# A minibinder against a Bacillaceae restriction endonuclease

The binder covers a patch of two helices and their neighboring loops on a Bacillaceae restriction endonuclease, where valines and a leucine lie among polar and charged side chains. All structures and effects on binding here are computed predictions, plausible but unmeasured.

Target: MDIVRESRLKRSDINDIDEMSGNKFEEYLLVLLKGRGYKVKLTPKTGDYGADLILLTNNKKIVVQAKRYKKNVGVRAVQEIVSAQKYYKADECWVITNSFFTNQAIKLASSNHVRLINRSELIDWMIKYNKSA

Starting binder: MTFEEALEEVLALAFENGAEVEKSENGYFVFIGGNAFFFFASFEEEDGEDEEEAEEDEAEYFAWMREFRRRLEEYRRARQ

The two are predicted to dock like this:
Amino acid sequence: MDIVRESRLKRSDINDIDEMSGNKFEEYLLVLLKGRGYKVKLTPKTGDYGADLILLTNNKKIVVQAKRYKKNVGVRAVQEIVSAQKYYKADECWVITNSFFTNQAIKLASSNHVRLINRSELIDWMIKYNKSA
Amino acid sequence: MTFEEALEEVLALAFENGAEVEKSENGYFVFIGGNAFFFFASFEEEDGEDEEEAEEDEAEYFAWMREFRRRLEEYRRARQ
């Protein structure tokens, strides 16, 4: 990610996120999460195992699935990231969306220790990131 | 097809093909060539206004089962 592209992504707001492609949302999250102190890698776009990003911090590995959706994110995202956590032998697994989660996705995530970051929390992260420059 | 029938089918397919199965607290991991597929063991529908979401979540579960079946068949053919 070059410096010019990173600067442009930093200025994004939630309305820009809602119009991004899924791939661009993943790149945005890479920039955002780097700003929050994580070492971040994107997974390959084809043949992946249910995770879009891998985060490293304090000898922890975290697998992340990014869902840029108009509708609520359902149980499949949770099943996918739990599967990915197993494959990557990750310490934590997260699903991040510009939207919200179905009730069943929330219940399943709670039972399987999946961290869910919905639209409200994403907006909060974006606000703090824009302040921190 | 009910949710329980779908889960039973996944487990039966895993057994028939010698796939490793690991039970967890809330479901099962089924392994194909080292890749994991998680299937949760219970699906409880919520009444009222969320009926469309519940139906969509059930459909997503069945889609995940179909993806598992597809990947299992690809794995079997690749080993021939």
């Amino acid at each position: 990610m070059d410096i010019v592209r990173e600067s442009r992504l930093k200025r994004s707001d939630i309305n820009d996120i809602d119009e991004m492609s899924g791939n661009k949302f993943e790149e945005y999250l890479l920039v955002l999460l780097k700003g929050r102190g994580y070492k971040v890698k994107l997974t390959p776009k084809t043949g992946d195992y249910g995770a879009d990003l891998i985060l490293l911090t304090n000898n922890k590995k975290i697998v992340v699935q990014a869902k840029r959706y108009k509708k609520n994110v359902g149980v499949r995202a949770v099943q996918e990231i739990v599967s990915a956590q197993k494959y990557y032998k990750a310490d934590e697994c997260w699903v991040i969306t510009n939207s919200f989660f179905t009730n069943q996705a929330i219940k399943l995530a709670s039972s399987n220790h999946v961290r869910l970051i919905n639209r409200s929390e994403l907006i909060d992260w974006m606000i703090k990131y824009n302040k921190s420059a | 097809m009910t949710f329980e029938e779908a889960l039973e089918e996944v487990l039966a397919l895993a057994f028939e093909n010698g796939a490793e199965v690991e039970k967890s607290e809330n479901g099962y991991f089924v392994f194909i060539g080292g890749n994991a597929f998680f299937f949760f063991a219970s699906f409880e529908e919520e009444d009222g206004e969320d009926e469309e979401e519940a139906e969509e979540d059930e459909a997503e579960y069945f889609a995940w089962m179909r993806e598992f079946r597809r990947r299992l068949e690809e794995y079997r053919r690749a080993r021939q």

The binder meets this surface with a small sheet, loops and its second helix. Each mutant is compared with the parent, the best design so far. Replacements always name binder residues.

## The sheet and its adjoining loop

Problem: Binder Ala36, in the third strand, rests against target Lys86. What does A36P do?

Solution: Predicted affinity decreases. Proline also reaches target Tyr87, but binder Phe38 loses its backbone hydrogen bond to Ser83 and its contacts with Val82 and Asn112. In this parent, proline may distort the strand.

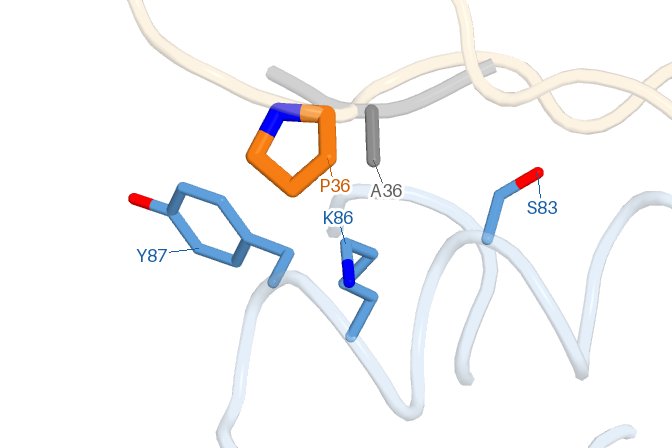
A36P near Ser83, Lys86 and Tyr87, with the old side chain gray, the new one orange and target residues blue. Here and below, any dashes link polar atoms that lie close in one sampled model; only those that persist from model to model count as bonds in the text.

Problem: Binder Phe40 covers target Val75, Gln79 and Leu108; loop residue Phe43 touches Gln104; helical Glu53 meets Thr102 and hydrogen-bonds to Asn72. How do F40I, F43W and E53K fare together?

Solution: They lower predicted affinity. Trp43 reaches Val75, but Ile40 leaves it, retaining Leu108 and bonding to Gln79 through its backbone. Lys53 only grazes Asn72. No single replacement can be blamed.

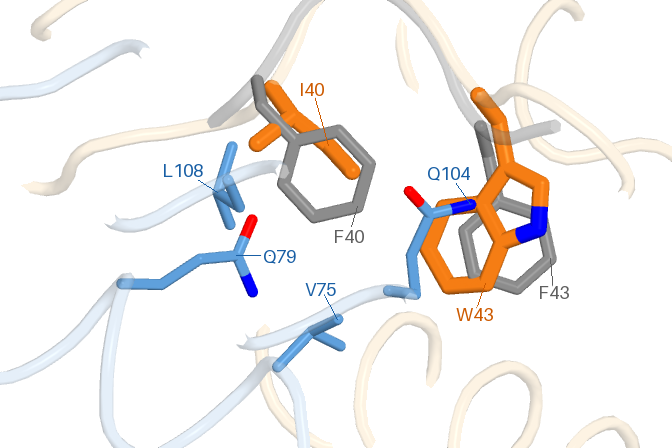
F40I and F43W beside target Val75, Gln79, Gln104 and Leu108.

Problem: Binder Phe38 lies against target Gln79, Val82 and Asn112, its backbone bonding to Gln79 and Ser83. Helical Ala63 and Glu67 skim Arg76. What follows from F38N, A63L and E67Q?

Solution: Predicted affinity decreases sharply, and the binder cannot be placed reliably. Losing the Phe38 ring is a plausible cause, though not isolated here.

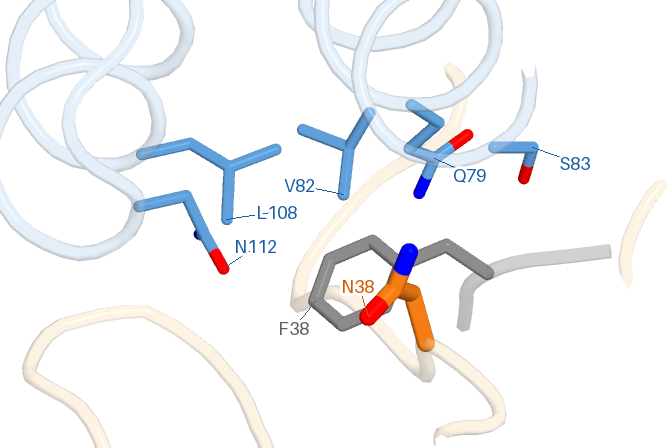
F38N among target Gln79, Val82, Ser83, Leu108 and Asn112.

Problem: Binder Phe31, in the second strand, leans on target Lys86. Does F31W matter?

Solution: Predicted affinity holds steady, although binder Glu53 loses its bond to Asn72. Either ring apparently suits the lysine's hydrocarbon stem.

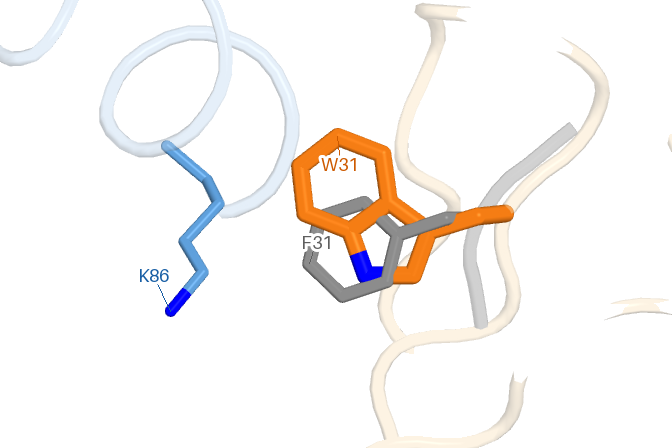
F31W against target Lys86.

Problem: What happens when F40E puts a charge where the binder's ring covers target Val75, Gln79 and Leu108?

Solution: Predicted affinity decreases. Glutamate keeps Leu108 and hydrogen-bonds to Asn112, but gives up Val75 and Gln79. One polar bond probably cannot repay the lost nonpolar cover.

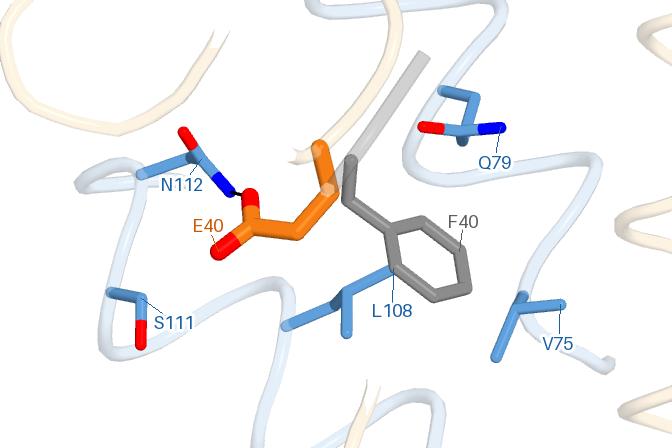
F40E with target Val75, Gln79, Leu108, Ser111 and Asn112.

Problem: Binder loop residue Glu44 brushes target Gln104. What about E44H?

Solution: Predicted affinity is essentially unchanged. His44 bonds to Gln104 through its backbone, which needs no particular side chain.

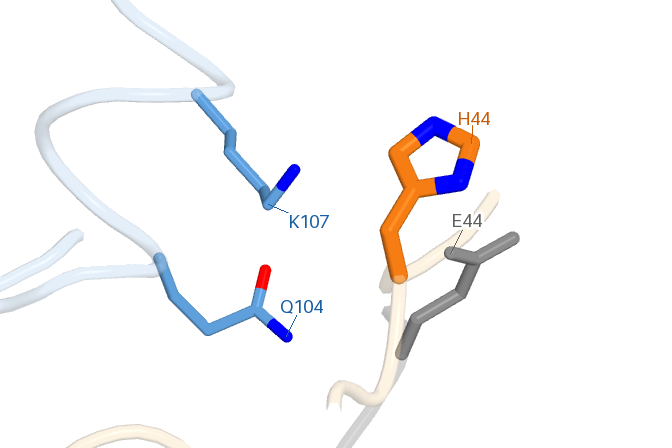
E44H near target Gln104 and Lys107.

Problem: F38L keeps the binder nonpolar where its ring meets target Gln79, Val82 and Asn112. How does leucine compare?

Solution: Predicted affinity decreases greatly. Leu38 retains Val82 and the backbone bond to Gln79, but loses Asn112 and the Ser83 bond, while binder Asn26 releases Ser111. Despite gains elsewhere, the broad, flat ring seems needed to seat the strand.

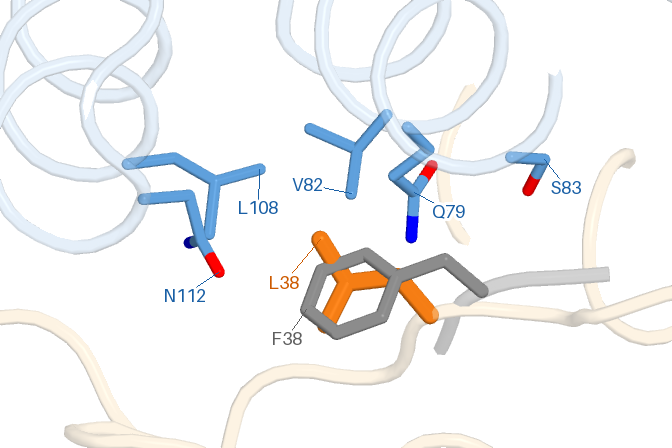
F38L among target Gln79, Val82, Ser83, Leu108 and Asn112.

## The second helix and the strands

Problem: Binder Glu22, in the first strand, forms a salt bridge with target Lys86. Asp57 hydrogen-bonds to Thr102 and the Val75 backbone, and Glu67 skims Arg76. What do E22G, D57V and E67P do?

Solution: A large decrease in predicted affinity follows, with no dependable binding arrangement. Glycine cannot form the bridge, valine lacks a hydrogen-bonding side chain, and proline may kink the helix; any could contribute.

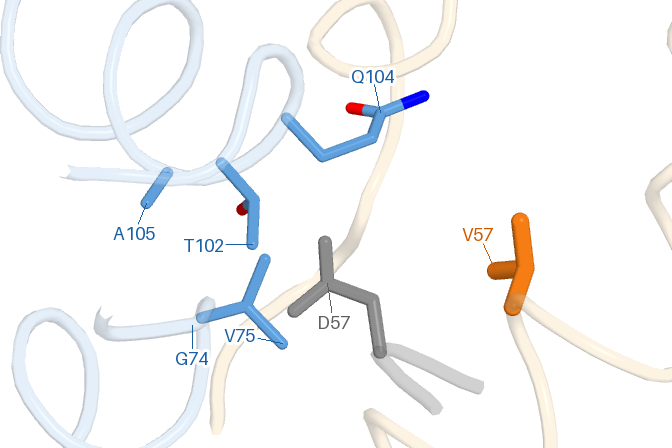
D57V, overlaid on the parent's pose, near target Gly74, Val75 and Thr102.

Problem: Binder Phe37 has only glancing contact with target Ser83. What does F37Y bring?

Solution: Predicted affinity stays level. Tyrosine remains just as marginal, so its hydroxyl probably finds no target partner.

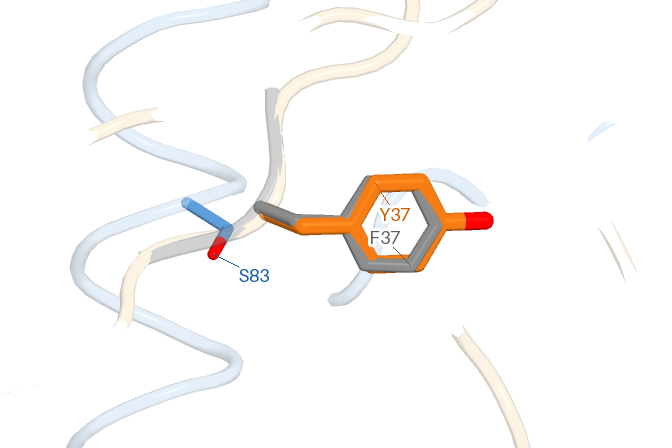
F37Y near target Ser83.

Problem: Binder Phe39 grazes target Gln79, Glu56 pairs with Lys71, and Glu67 skims Arg76. How do F39W, E56F and E67V fare?

Solution: Predicted affinity decreases steeply, and the complex becomes uncertain. The forfeited salt bridge or crowding by tryptophan could be responsible.

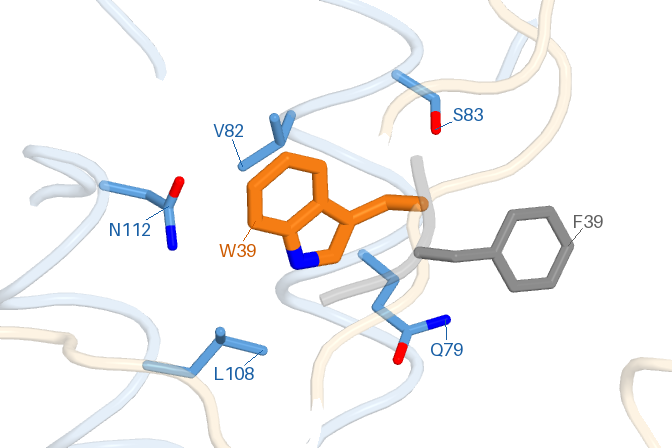
F39W, overlaid on the parent's pose, near target Gln79, Val82 and Ser83.

Problem: Binder Trp64, in the helix, lies across target Arg76, Gln79 and Glu80. What does W64Y change?

Solution: Predicted affinity increases, and this mutant becomes the parent. Tyrosine keeps those contacts and hydrogen-bonds to Ser83, while binder Asp57 gains Gly74. A ring with a polar tip likely suits this polar stretch.

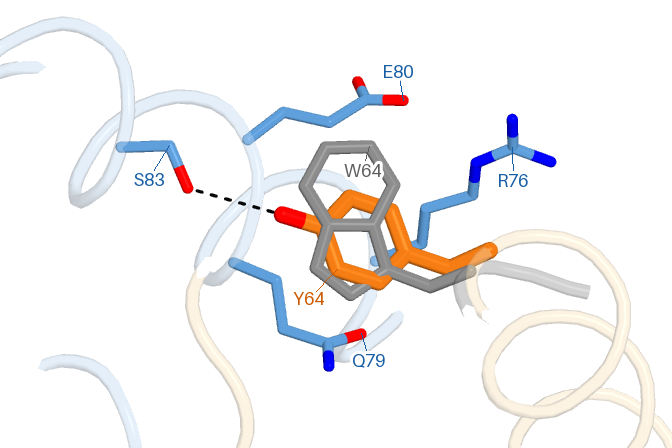
W64Y with target Arg76, Gln79, Glu80 and Ser83.

## The loop after the third strand

Problem: Binder Glu45 brushes target Gln104, and Glu46 forms a salt bridge with Lys107. What comes of E45P with E46K?

Solution: Predicted affinity increases, and both are carried forward. The Lys107 bridge goes, and both new residues merely graze Gln104, but binder Arg71 now pairs with target Asp48. The benefit may be indirect, through the loop's shape.

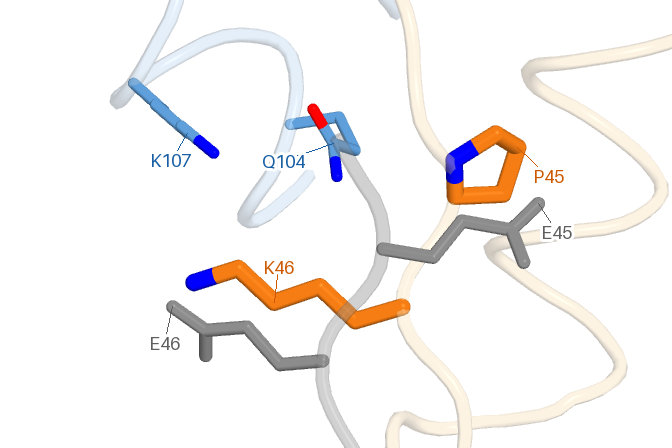
E45P and E46K near target Gln104 and Lys107.

Problem: Binder Phe43 now touches target Val75, Gln104 and Leu108. What is the effect of F43L?

Solution: Predicted affinity decreases. Leucine retains only Gln104, and binder Phe40 loses the contact it has acquired with Val78. The two rings probably cover this nonpolar patch together.

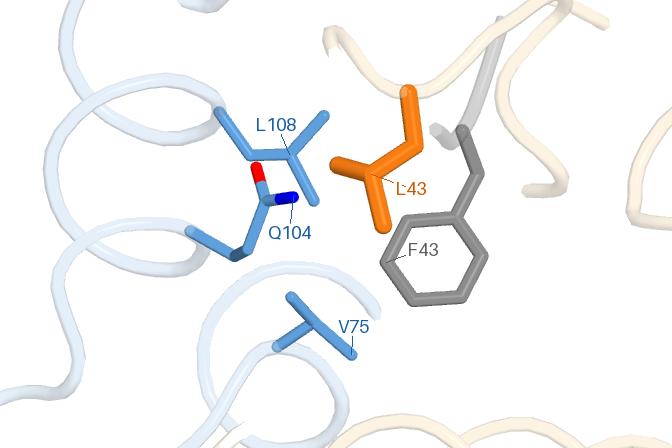
F43L beside target Val75, Gln104 and Leu108.

Problem: Binder Phe40 and Phe43 share target Val75 and Leu108, while helical Arg69 has no lasting target contact. What of F40L, F43L and R69L together?

Solution: Predicted affinity decreases heavily, and no trustworthy placement emerges. Shrinking both rings plausibly compounds the previous loss, although R69L may contribute.

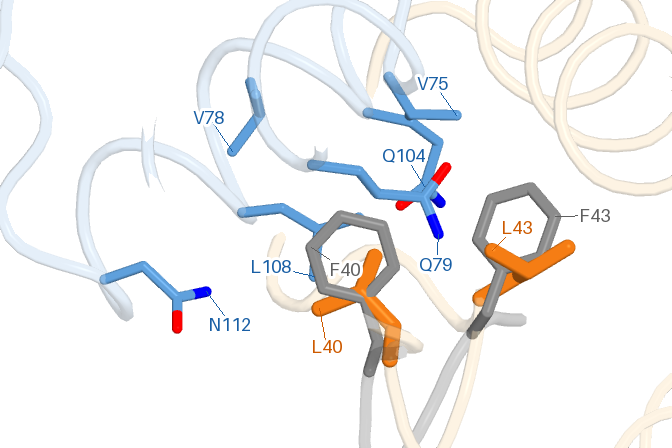
F40L and F43L, overlaid on the parent's pose, near target Val75, Val78 and Leu108.

Problem: Binder Lys46 only grazes target Gln104. What happens when K46E restores glutamate, leaving Pro45 in place?

Solution: Predicted affinity decreases. Glu46 touches Lys107 without a salt bridge, and binder Glu60 pairs with Arg76, but Phe40 loses Val78, Phe43 loses Leu108, and the Asp48 bridge disappears. Lysine thus seems to help by positioning other residues.

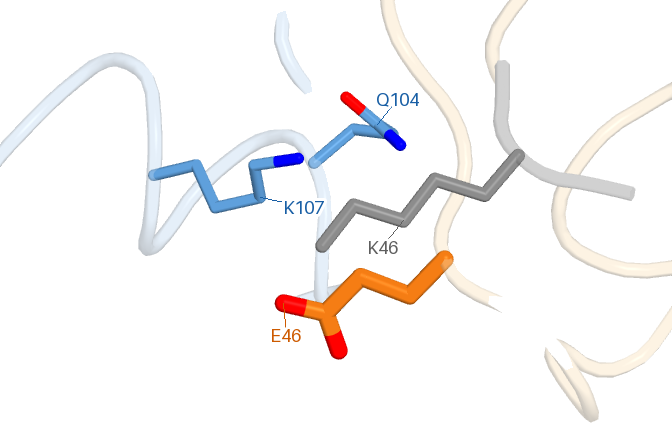
K46E near target Gln104 and Lys107.

## The strand's entrance and the helix face

Problem: Binder Asn35 touches target Tyr49; Ala36 contacts Lys86 and now bonds to Ser83 through its backbone; Glu60 lies against Arg76. What do N35R, A36P and E60D produce?

Solution: Predicted affinity increases, and all three enter the parent, although the Asp48 bridge is lost. Arg35 stays on Tyr49, and Pro36 trades Ser83 for Tyr87. Asp60 touches Gly74 and hydrogen-bonds to the backbones of Val75 and Arg76. Its short carboxylate may suit the exposed amides at the start of that target helix. Credit cannot be divided, and proline alone was unfavorable in the starting design.

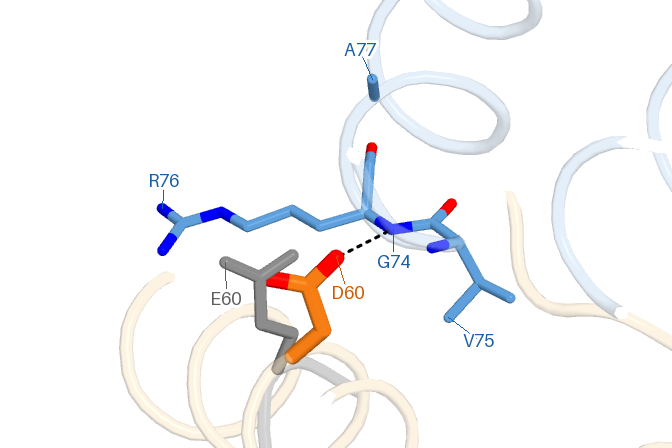
E60D beside target Gly74, Val75, Arg76 and Ala77.

Problem: Binder Arg35 touches target Tyr49, Phe40 covers Val75, Val78, Gln79 and Leu108, and Asp60 holds the Val75 and Arg76 backbones. How do R35Q, F40L and D60E fare?

Solution: The combination decreases predicted affinity. Gln35 keeps Tyr49, Leu40 loses both valines, and Glu60 exchanges the backbone bonds for a salt bridge with Arg76. Either of the latter two changes could explain the decline.

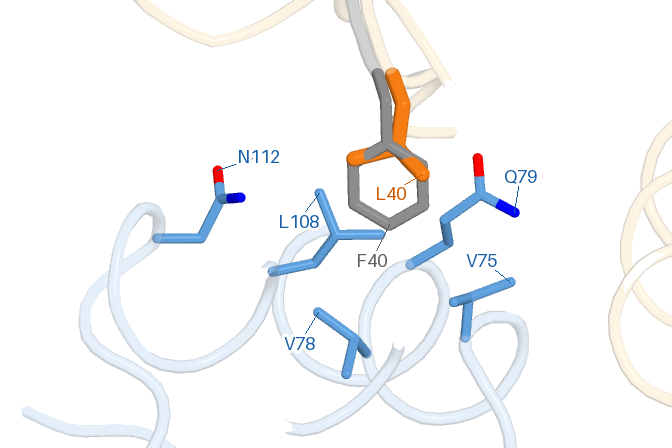
F40L among target Val75, Val78, Gln79, Leu108 and Asn112.

Problem: Binder Pro36 rests on target Lys86 and Tyr87, and Glu53 on Thr102. What follows from P36L and E53N?

Solution: Predicted affinity decreases drastically, leaving the binder's position unresolved. These modest contacts do not explain so large a loss.

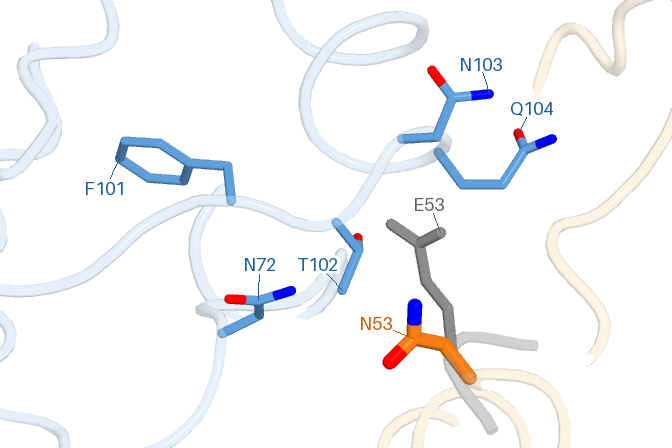
E53N, overlaid on the parent's pose, near target Asn72, Thr102 and Asn103.

## What this target wants

The best design carries N35R, A36P, E45P, E46K, E60D and Y64 in place of tryptophan. Its interface is modelled confidently, and its predicted affinity is far above the starting binder's.

Final binder: MTFEEALEEVLALAFENGAEVEKSENGYFVFIGGRPFFFFASFEPKDGEDEEEAEEDEADYFAYMREFRRRLEEYRRARQ

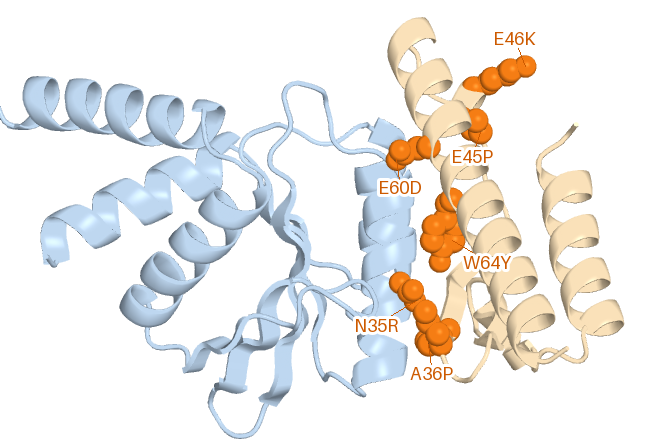
The final complex, with the target pale blue, the binder pale orange and side chains that differ from the start as orange spheres.

The predictions favor an aromatic core: binder Phe38 against target Val82 and Asn112, its backbone bonded to Gln79 and Ser83, with Phe40 and Phe43 over Val75 and Leu108. On the binder's helix, they favor Tyr64, whose hydroxyl can reach Ser83. Short acids at 57 and 60 appear suited to the backbone around target Val75, though neither is tested alone.

At the edges, the favored design surrounds target Lys86 with binder Glu22, Phe29, Phe31 and Pro36, and pairs binder Asp47 with Lys107. Lysine is preferred over glutamate at binder position 46, while positions 31, 37 and 44 tolerate the replacements tried.

The predictions discourage leucine at 38 or 43, a negative charge at 40, and proline at 36 as a lone change to the starting design. Above all, they disfavor giving up aromatic cover of the nonpolar patch, even in exchange for a new polar contact.